# A minibinder against a Pichiaceae COQ10 START domain protein

The binder covered a largely hydrophobic surface of its target, the coenzyme Q-binding protein COQ10 START domain-containing protein from Pichiaceae. On one side, strands and loops presented aromatic rings and a few polar groups. On the other, a helical stretch offered a row of nonpolar side chains flanked by charged ones. All structures and binding outcomes described here were predicted by computer, and none was measured.

Target sequence: MFLQRYNSLLLQTGCRSIFNLAKATGSLKGKSFQNYTIVKKFPYPQPLVYKLISRVDLYHEFIPYCTHSFITKHDDVGEPSIAGLRVGFQAFDEEFSCNLTCENPNLVIAESITHSLFSFLETEWKIKETVEGKSCVAELNLKYEFKSDLYNHVSSLFARKVANLMTKAFERRAFEVTHDSNLIKEYDIEA

Starting binder, 64 residues: SDRERLRQLADDFAEKSREELLEIIRRLAERGDEELYRFYSFASFLRDLVGAEEFVRILRAAVA

This is the structural model for those sequences.
Amino acid sequence: MFLQRYNSLLLQTGCRSIFNLAKATGSLKGKSFQNYTIVKKFPYPQPLVYKLISRVDLYHEFIPYCTHSFITKHDDVGEPSIAGLRVGFQAFDEEFSCNLTCENPNLVIAESITHSLFSFLETEWKIKETVEGKSCVAELNLKYEFKSDLYNHVSSLFARKVANLMTKAFERRAFEVTHDSNLIKEYDIEA
Amino acid sequence: SDRERLRQLADDFAEKSREELLEIIRRLAERGDEELYRFYSFASFLRDLVGAEEFVRILRAAVA
């Protein structure tokens, strides 16, 4: 009785974030990583949203605290296949590089190459059209594990908020691109 | 312990200014405490990204 009431109170009194995080971290046997899913509706065409996400080299123009970003390799059909970015804020200064799997216009998967802070970092963007030529839904699946348990604990408190902020940054960028012919050209959308 | 470190982090970010926190980070770097230096730098990045009040509120709830 007491343990059930205690667990119920814990779940009821604002431990939903903690409950969701514990559920995410315990959802896969044999692995100790964190997993978050964010779904964002974009009132923009699927091909545009795909370009915003896949063109990692342009992230430094709109992603908060992204100071440098690049693509170093493309696959056989011309989609990005190795990319990276640098995040800088005061004393925090880290570069992240990744292998990309891009399936235009539906899918962008980024998997970390070696990084000093992470054992593993993966993002998966699935993009599906909702209204032809006008809107789409993008699903971000974020999976990661820091090398330090302390980082894992702290990051688990904020991962969903950070992911939501990133999706909002992409939505603001979509607005900018649709209102600037130079950006349309830069993203190679009109071709 | 990790919980004690989180409580200290929460107290520092609740009670100290950005300038005081940057000084803590600088001192950690100077004495070669790379683990704490990088951790406070990471926390400071998250604080600025999500907003100071929200960051402290979430941290304190987690260590209460």

Binder helix 3 lay across the site, while helices 1 and 4 met the target's helical stretch. Each step applied one or more mutations to the running best and was compared with it.

## The helical face and the strand edge

Step 1 was F55W, in helix 4, where the phenylalanine rested against target F158. Predicted binding was greatly reduced. The tryptophan still met F158, while binder R38 lost its hydrogen bond to target S116. The larger ring may have disturbed how the helices sat on the target, though the contacts did not clearly explain so large a drop.

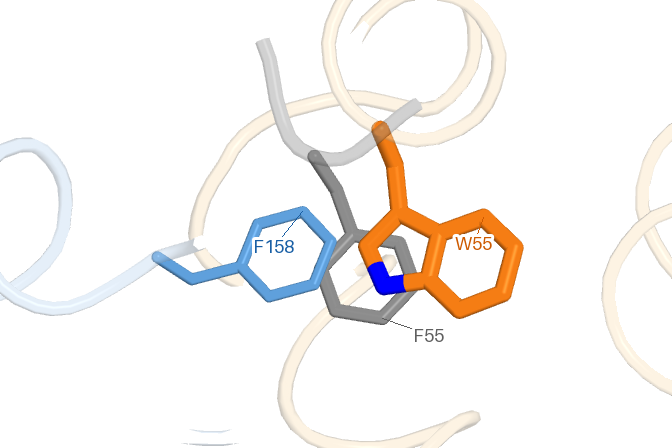
F55W beside target F158, with the old side chain in gray, the new one in orange and target residues in blue. Throughout, dashed lines are the polar contacts of just the one model drawn; some don't hold up in repeat predictions, and the text doesn't count them.

Step 2 combined D2N/S44F/L49I. Binder D2 had touched target L150 close to the like charge of D149, S44 had hydrogen-bonded to target Q90, and L49 had lain against target Y65, V162 and L165. Predicted affinity increased, and this design became the running best. N2 kept L150 without the charge, F44 covered target F89 and Q90, and I49 held Y65 and V162. The added aromatic contact was a plausible source of the gain, but the step did not separate the three mutations.

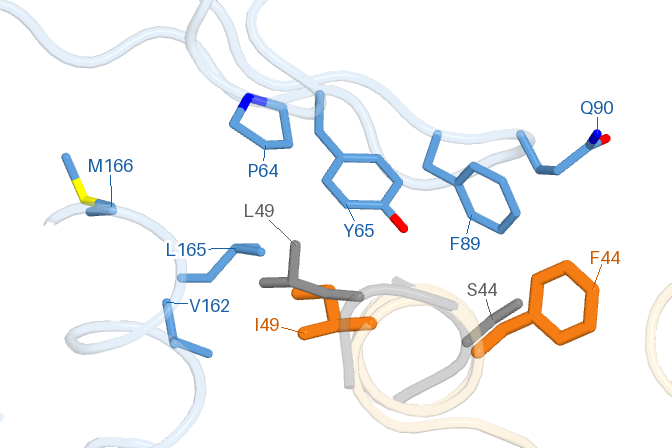
L49I and S44F among target Y65, F89, Q90, V162 and L165.

Step 3 made N2E/F39Y/F44S. Binder N2 had touched target L150, F39 had nestled among target L150, Y151 and V154, and F44 had covered target F89 and Q90. The combination was predicted to weaken binding and was dropped. Y39 preserved the phenylalanine's contacts, but E2 put a negative charge near target D149, and S44 only grazed its neighbors. Charge repulsion, lost packing or the added hydroxyl at position 39 could each have contributed.

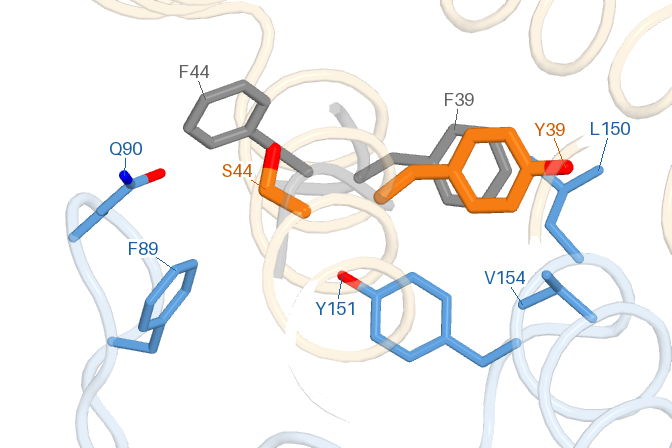
F39Y and F44S with target F89, Q90, L150, Y151 and V154.

Step 4 changed only the ring lying over target F89 and Q90, with F44H. Predicted affinity decreased. The histidine reached both residues and added a hydrogen bond to Q90, while binder Y37 lost contact with target A91. The new bond apparently did not make up for replacing phenylalanine with a smaller, more polar ring.

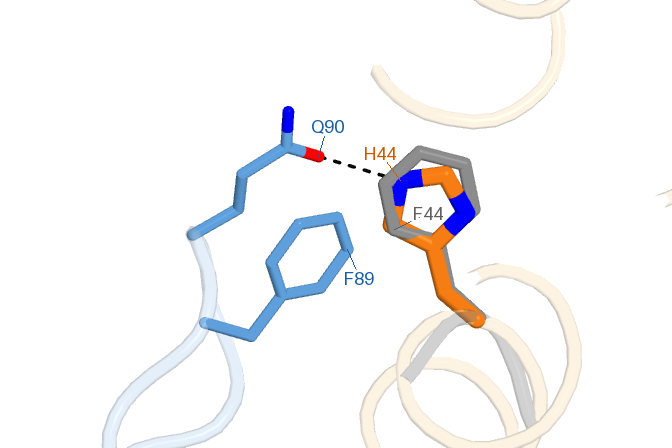
F44H next to target F89 and Q90.

Step 5 was A29G/Y37E/F44S. Binder A29 had made no lasting contact, Y37 had leaned on target A91, and F44 had lain over target F89 and Q90. Predicted binding was essentially unchanged, and the running best stayed. G29 remained off the interface and E37 still met A91. This time S44 touched F89 and hydrogen-bonded to Q90, and binder S41 gained a hydrogen bond to the A91 backbone. These bonds may have offset the missing ring, so phenylalanine at position 44 did not appear indispensable.

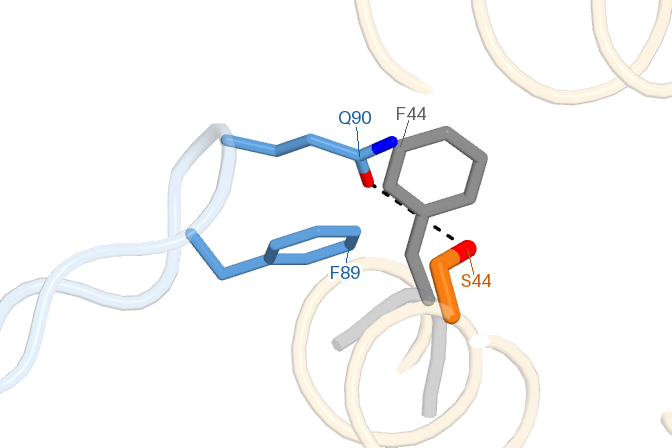
F44S next to target F89 and Q90.

## Along the central helix

Step 6 introduced L46Y at a helix 3 position that touched target F158. Predicted affinity stayed about level, and the mutation was not kept. The tyrosine spread over target V154, S155, F158 and V162, but binder F44 lost target Q90 and binder F45 lost target V87 and F89. Packing gained on one side of the helix seemed to be paid for on the other.

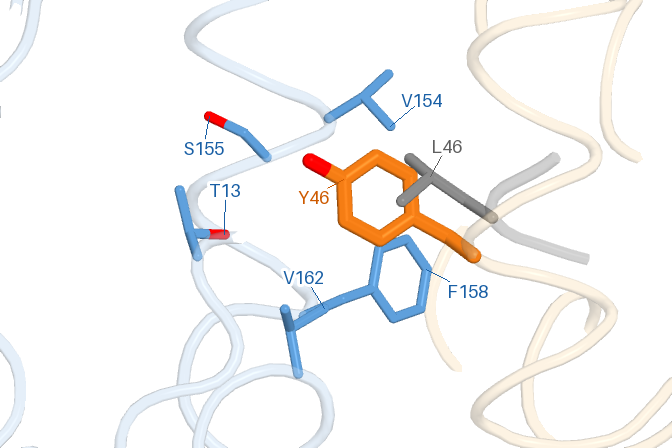
L46Y among target V154, S155, F158 and V162.

Step 7 brought together E35L/F39T/L46M. Binder E35 had only brushed target Y151, and L46 had met target F158. F39 had contacted target L150, Y151 and V154, with a backbone hydrogen bond to Y151. The variant was expected to be a weaker binder. T39 kept those neighbors but lost the bond, L35 stayed peripheral, and M46 reached target V162 as binder I49 lost it. Binder F42 also parted from target F146. A small polar side chain may have filled position 39 poorly, although that change was not tested alone.

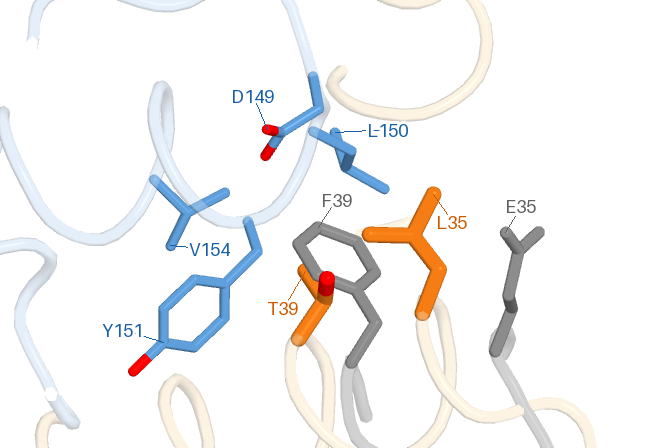
F39T and E35L with target D149, L150, Y151 and V154.

Step 8, Y37L, replaced the tyrosine resting on target A91. It made no appreciable difference to predicted binding, and the tyrosine was retained. The leucine found no stable partner, the binder shifted on the target, and binder F45 lost target F92. Together with step 5, this suggested that the ring at position 37 contributed little.

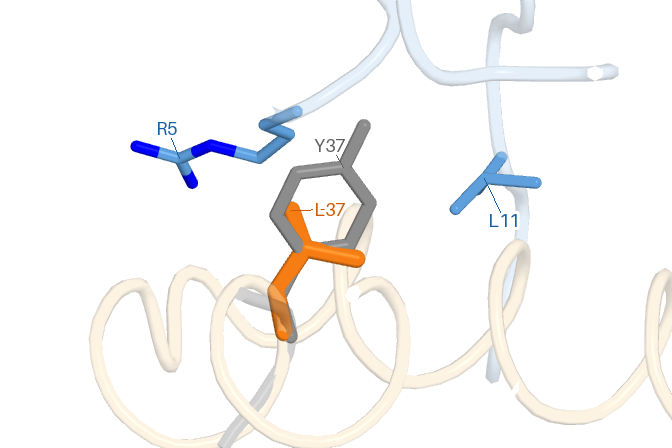
Y37L with target R5 and L11, the old binder superimposed on the new pose.

Step 9 made R38E/F42L/F44H. Binder R38 had formed a salt bridge with target E94, hydrogen-bonded to S116 and touched L117. Binder F42 had sat among target F92, F146 and Y151, and F44 over target F89 and Q90. Predicted affinity decreased sharply. E38 lost both the salt bridge and the S116 bond, L42 reached only L117 and Y151, and H44 touched F89 and bonded to Q90. Reversing a charge near E94 and removing a ring from an aromatic cluster probably both hurt, on top of a histidine already unfavorable by itself.

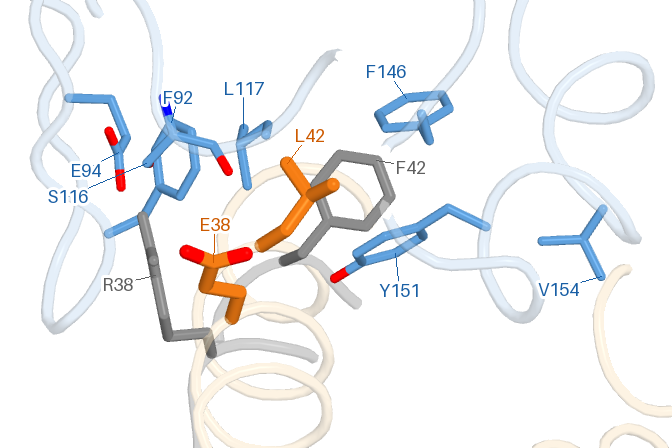
R38E and F42L among target F92, E94, S116, L117, F146 and Y151.

Step 10 was R18K/F42I/F45R. Binder R18 had skimmed target F89 and Q90, F42 had occupied the aromatic cluster, and F45 had fitted against target Y65, V87, F89 and F92. The mutations were predicted to weaken binding severely. The pose moved, K18 made no lasting contact, I42 kept only target Y151, and R45 lay against target L11 and Y65. The likely cause was the loss of two central rings, one of them exchanged for a charge on a nonpolar surface.

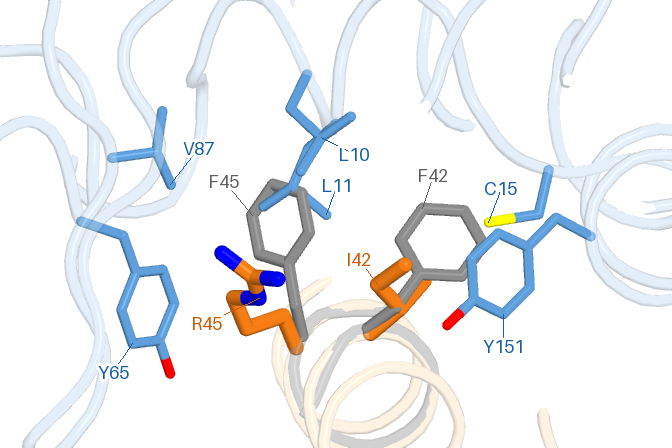
F45R and F42I with target L11, Y65, V87 and Y151, the old binder superimposed on the new pose.

## Around the rim of the site

Step 11 placed I58S in helix 4, where the isoleucine had contacted target L157, F158 and K161. Predicted binding was improved, and the mutation was carried forward. The serine touched only F158, so added contact could not explain the gain. A smaller side chain may have let helix 4 settle more comfortably against the target.

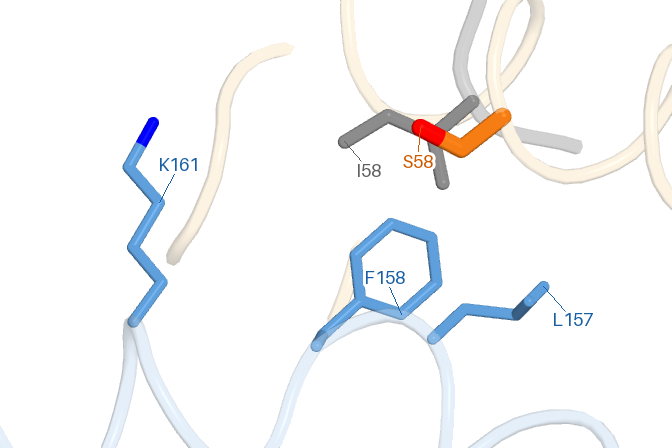
I58S beside target L157, F158 and K161.

Step 12 combined R5I/S41A/A62S. Binder R5 had lain against target L150, S41 against target A91 and F92, and A62 against target L157. The result was expected to be a stronger binder and became the running best. All three positions kept their partners, and S62 added a hydrogen bond to target H153. Binder F42 also gained target S155, and F55 gained target V154. Nonpolar side chains at positions 5 and 41 plausibly suited their nonpolar neighbors, but their share could not be separated from that of the new bond.

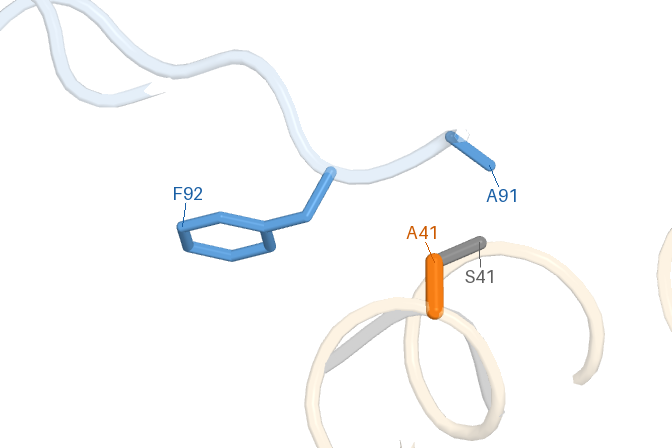
S41A beside target A91 and F92, the old binder superimposed on the new pose.

Step 13 tried I49Y, at a residue set against target Y65 and V162. Predicted binding was reduced, so the isoleucine stayed. The tyrosine kept both partners and extended to target P64 and L165, but binder D48 lost its packing against Y65 and binder F42 lost target S155. The bulky ring may have crowded a site that had accommodated leucine and isoleucine.

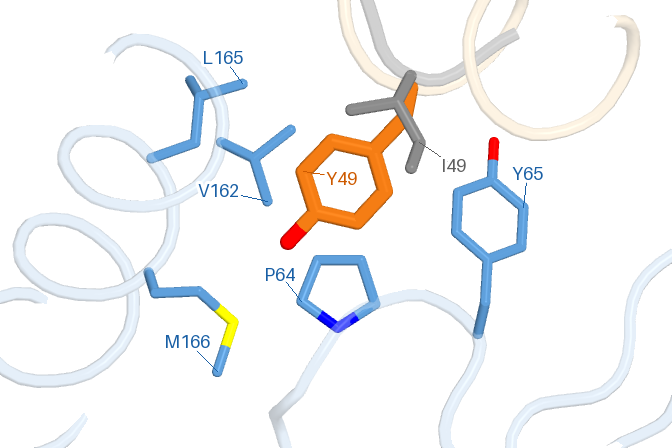
I49Y among target P64, Y65, V162, L165 and M166.

Step 14, N2D, restored the starting residue where the asparagine touched target L150. Predicted affinity was about the same, and N2 was kept. The aspartate still met L150 and again sat near target D149, apparently at little cost, perhaps because water screened the charges. This suggested that the gain in step 2 had owed more to S44F, L49I or both.

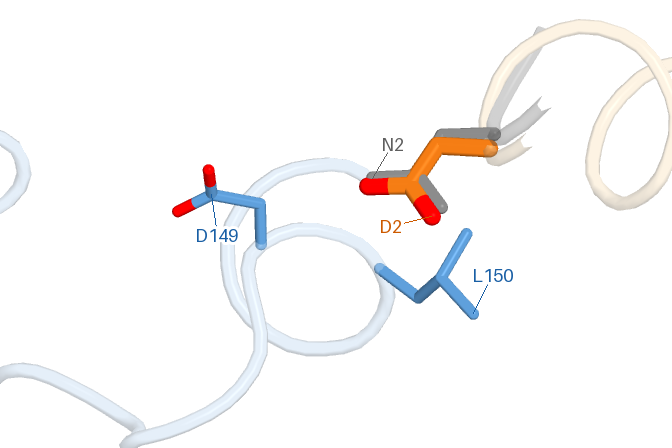
N2D beside target D149 and L150.

Step 15 made L22F/E54I/F55L. Binder L22 had touched target Q90, E54 had only grazed target F158 and K161, and F55 had rested on target V154 and F158. Predicted affinity decreased greatly, and the variant was dropped. F22 still met Q90 and I54 remained marginal, while L55 kept F158 but lost V154. Given step 1, a need for phenylalanine's size and shape at position 55 was a reasonable inference, though the other two mutations may have contributed.

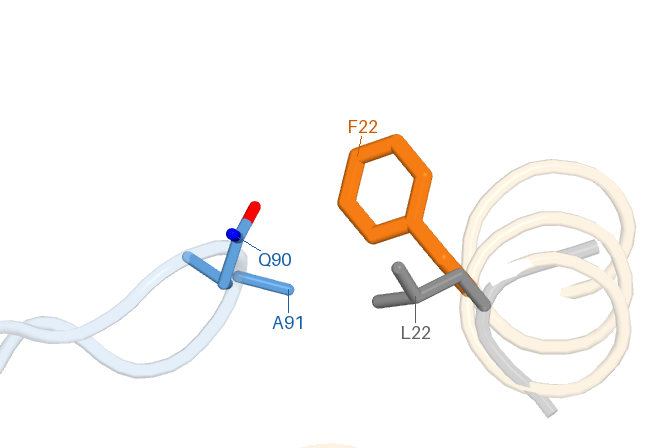
L22F beside target Q90 and A91.

## The whole interface

The best design overall came from step 12 and carried D2N/R5I/S41A/S44F/L49I/I58S/A62S. Its predicted binding was greatly improved over the start, and its interface was modelled with confidence.

Final binder: SNREILRQLADDFAEKSREELLEIIRRLAERGDEELYRFYAFAFFLRDIVGAEEFVRSLRASVA

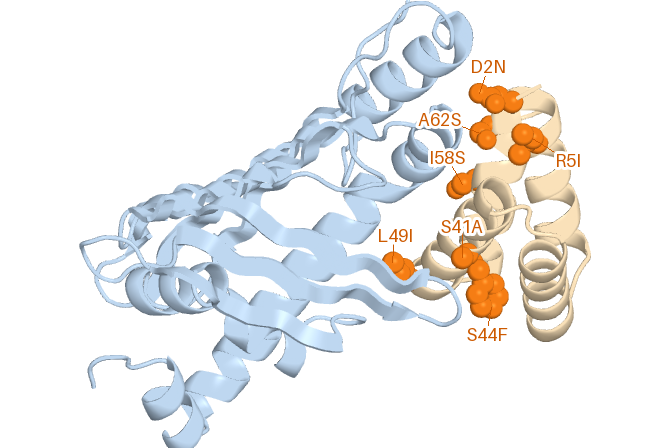
The final complex, with the target in pale blue, the binder in pale orange and side chains that differ from the start as orange spheres.

The predictions favored an aromatic face on binder helix 3: F39 against target L150, Y151 and V154, F42 among target F92, F146 and Y151, and F45 against target Y65, V87, F89 and F92. Beside these rings, binder R38 paired with target E94 and S116, and binder D48 hydrogen-bonded to target Y65. The evidence for positions 38, 39, 42 and 45 came from combined mutations, and position 48 was never varied.

Around that center, the predictions favored phenylalanine at binder position 55, phenylalanine over histidine at 44, an aliphatic residue at 49 and a small serine at 58. Nonpolar residues at 5 and 41 and a serine at 62 that reached target H153 were favored as a group. Positions 2, 37 and 46 tolerated some change.

The changes to avoid, by these predictions, were replacing the central rings with smaller or charged side chains, placing an acid opposite target E94, and enlarging binder positions 49 or 55. A side chain that touched more of the target did not by itself bring higher predicted affinity.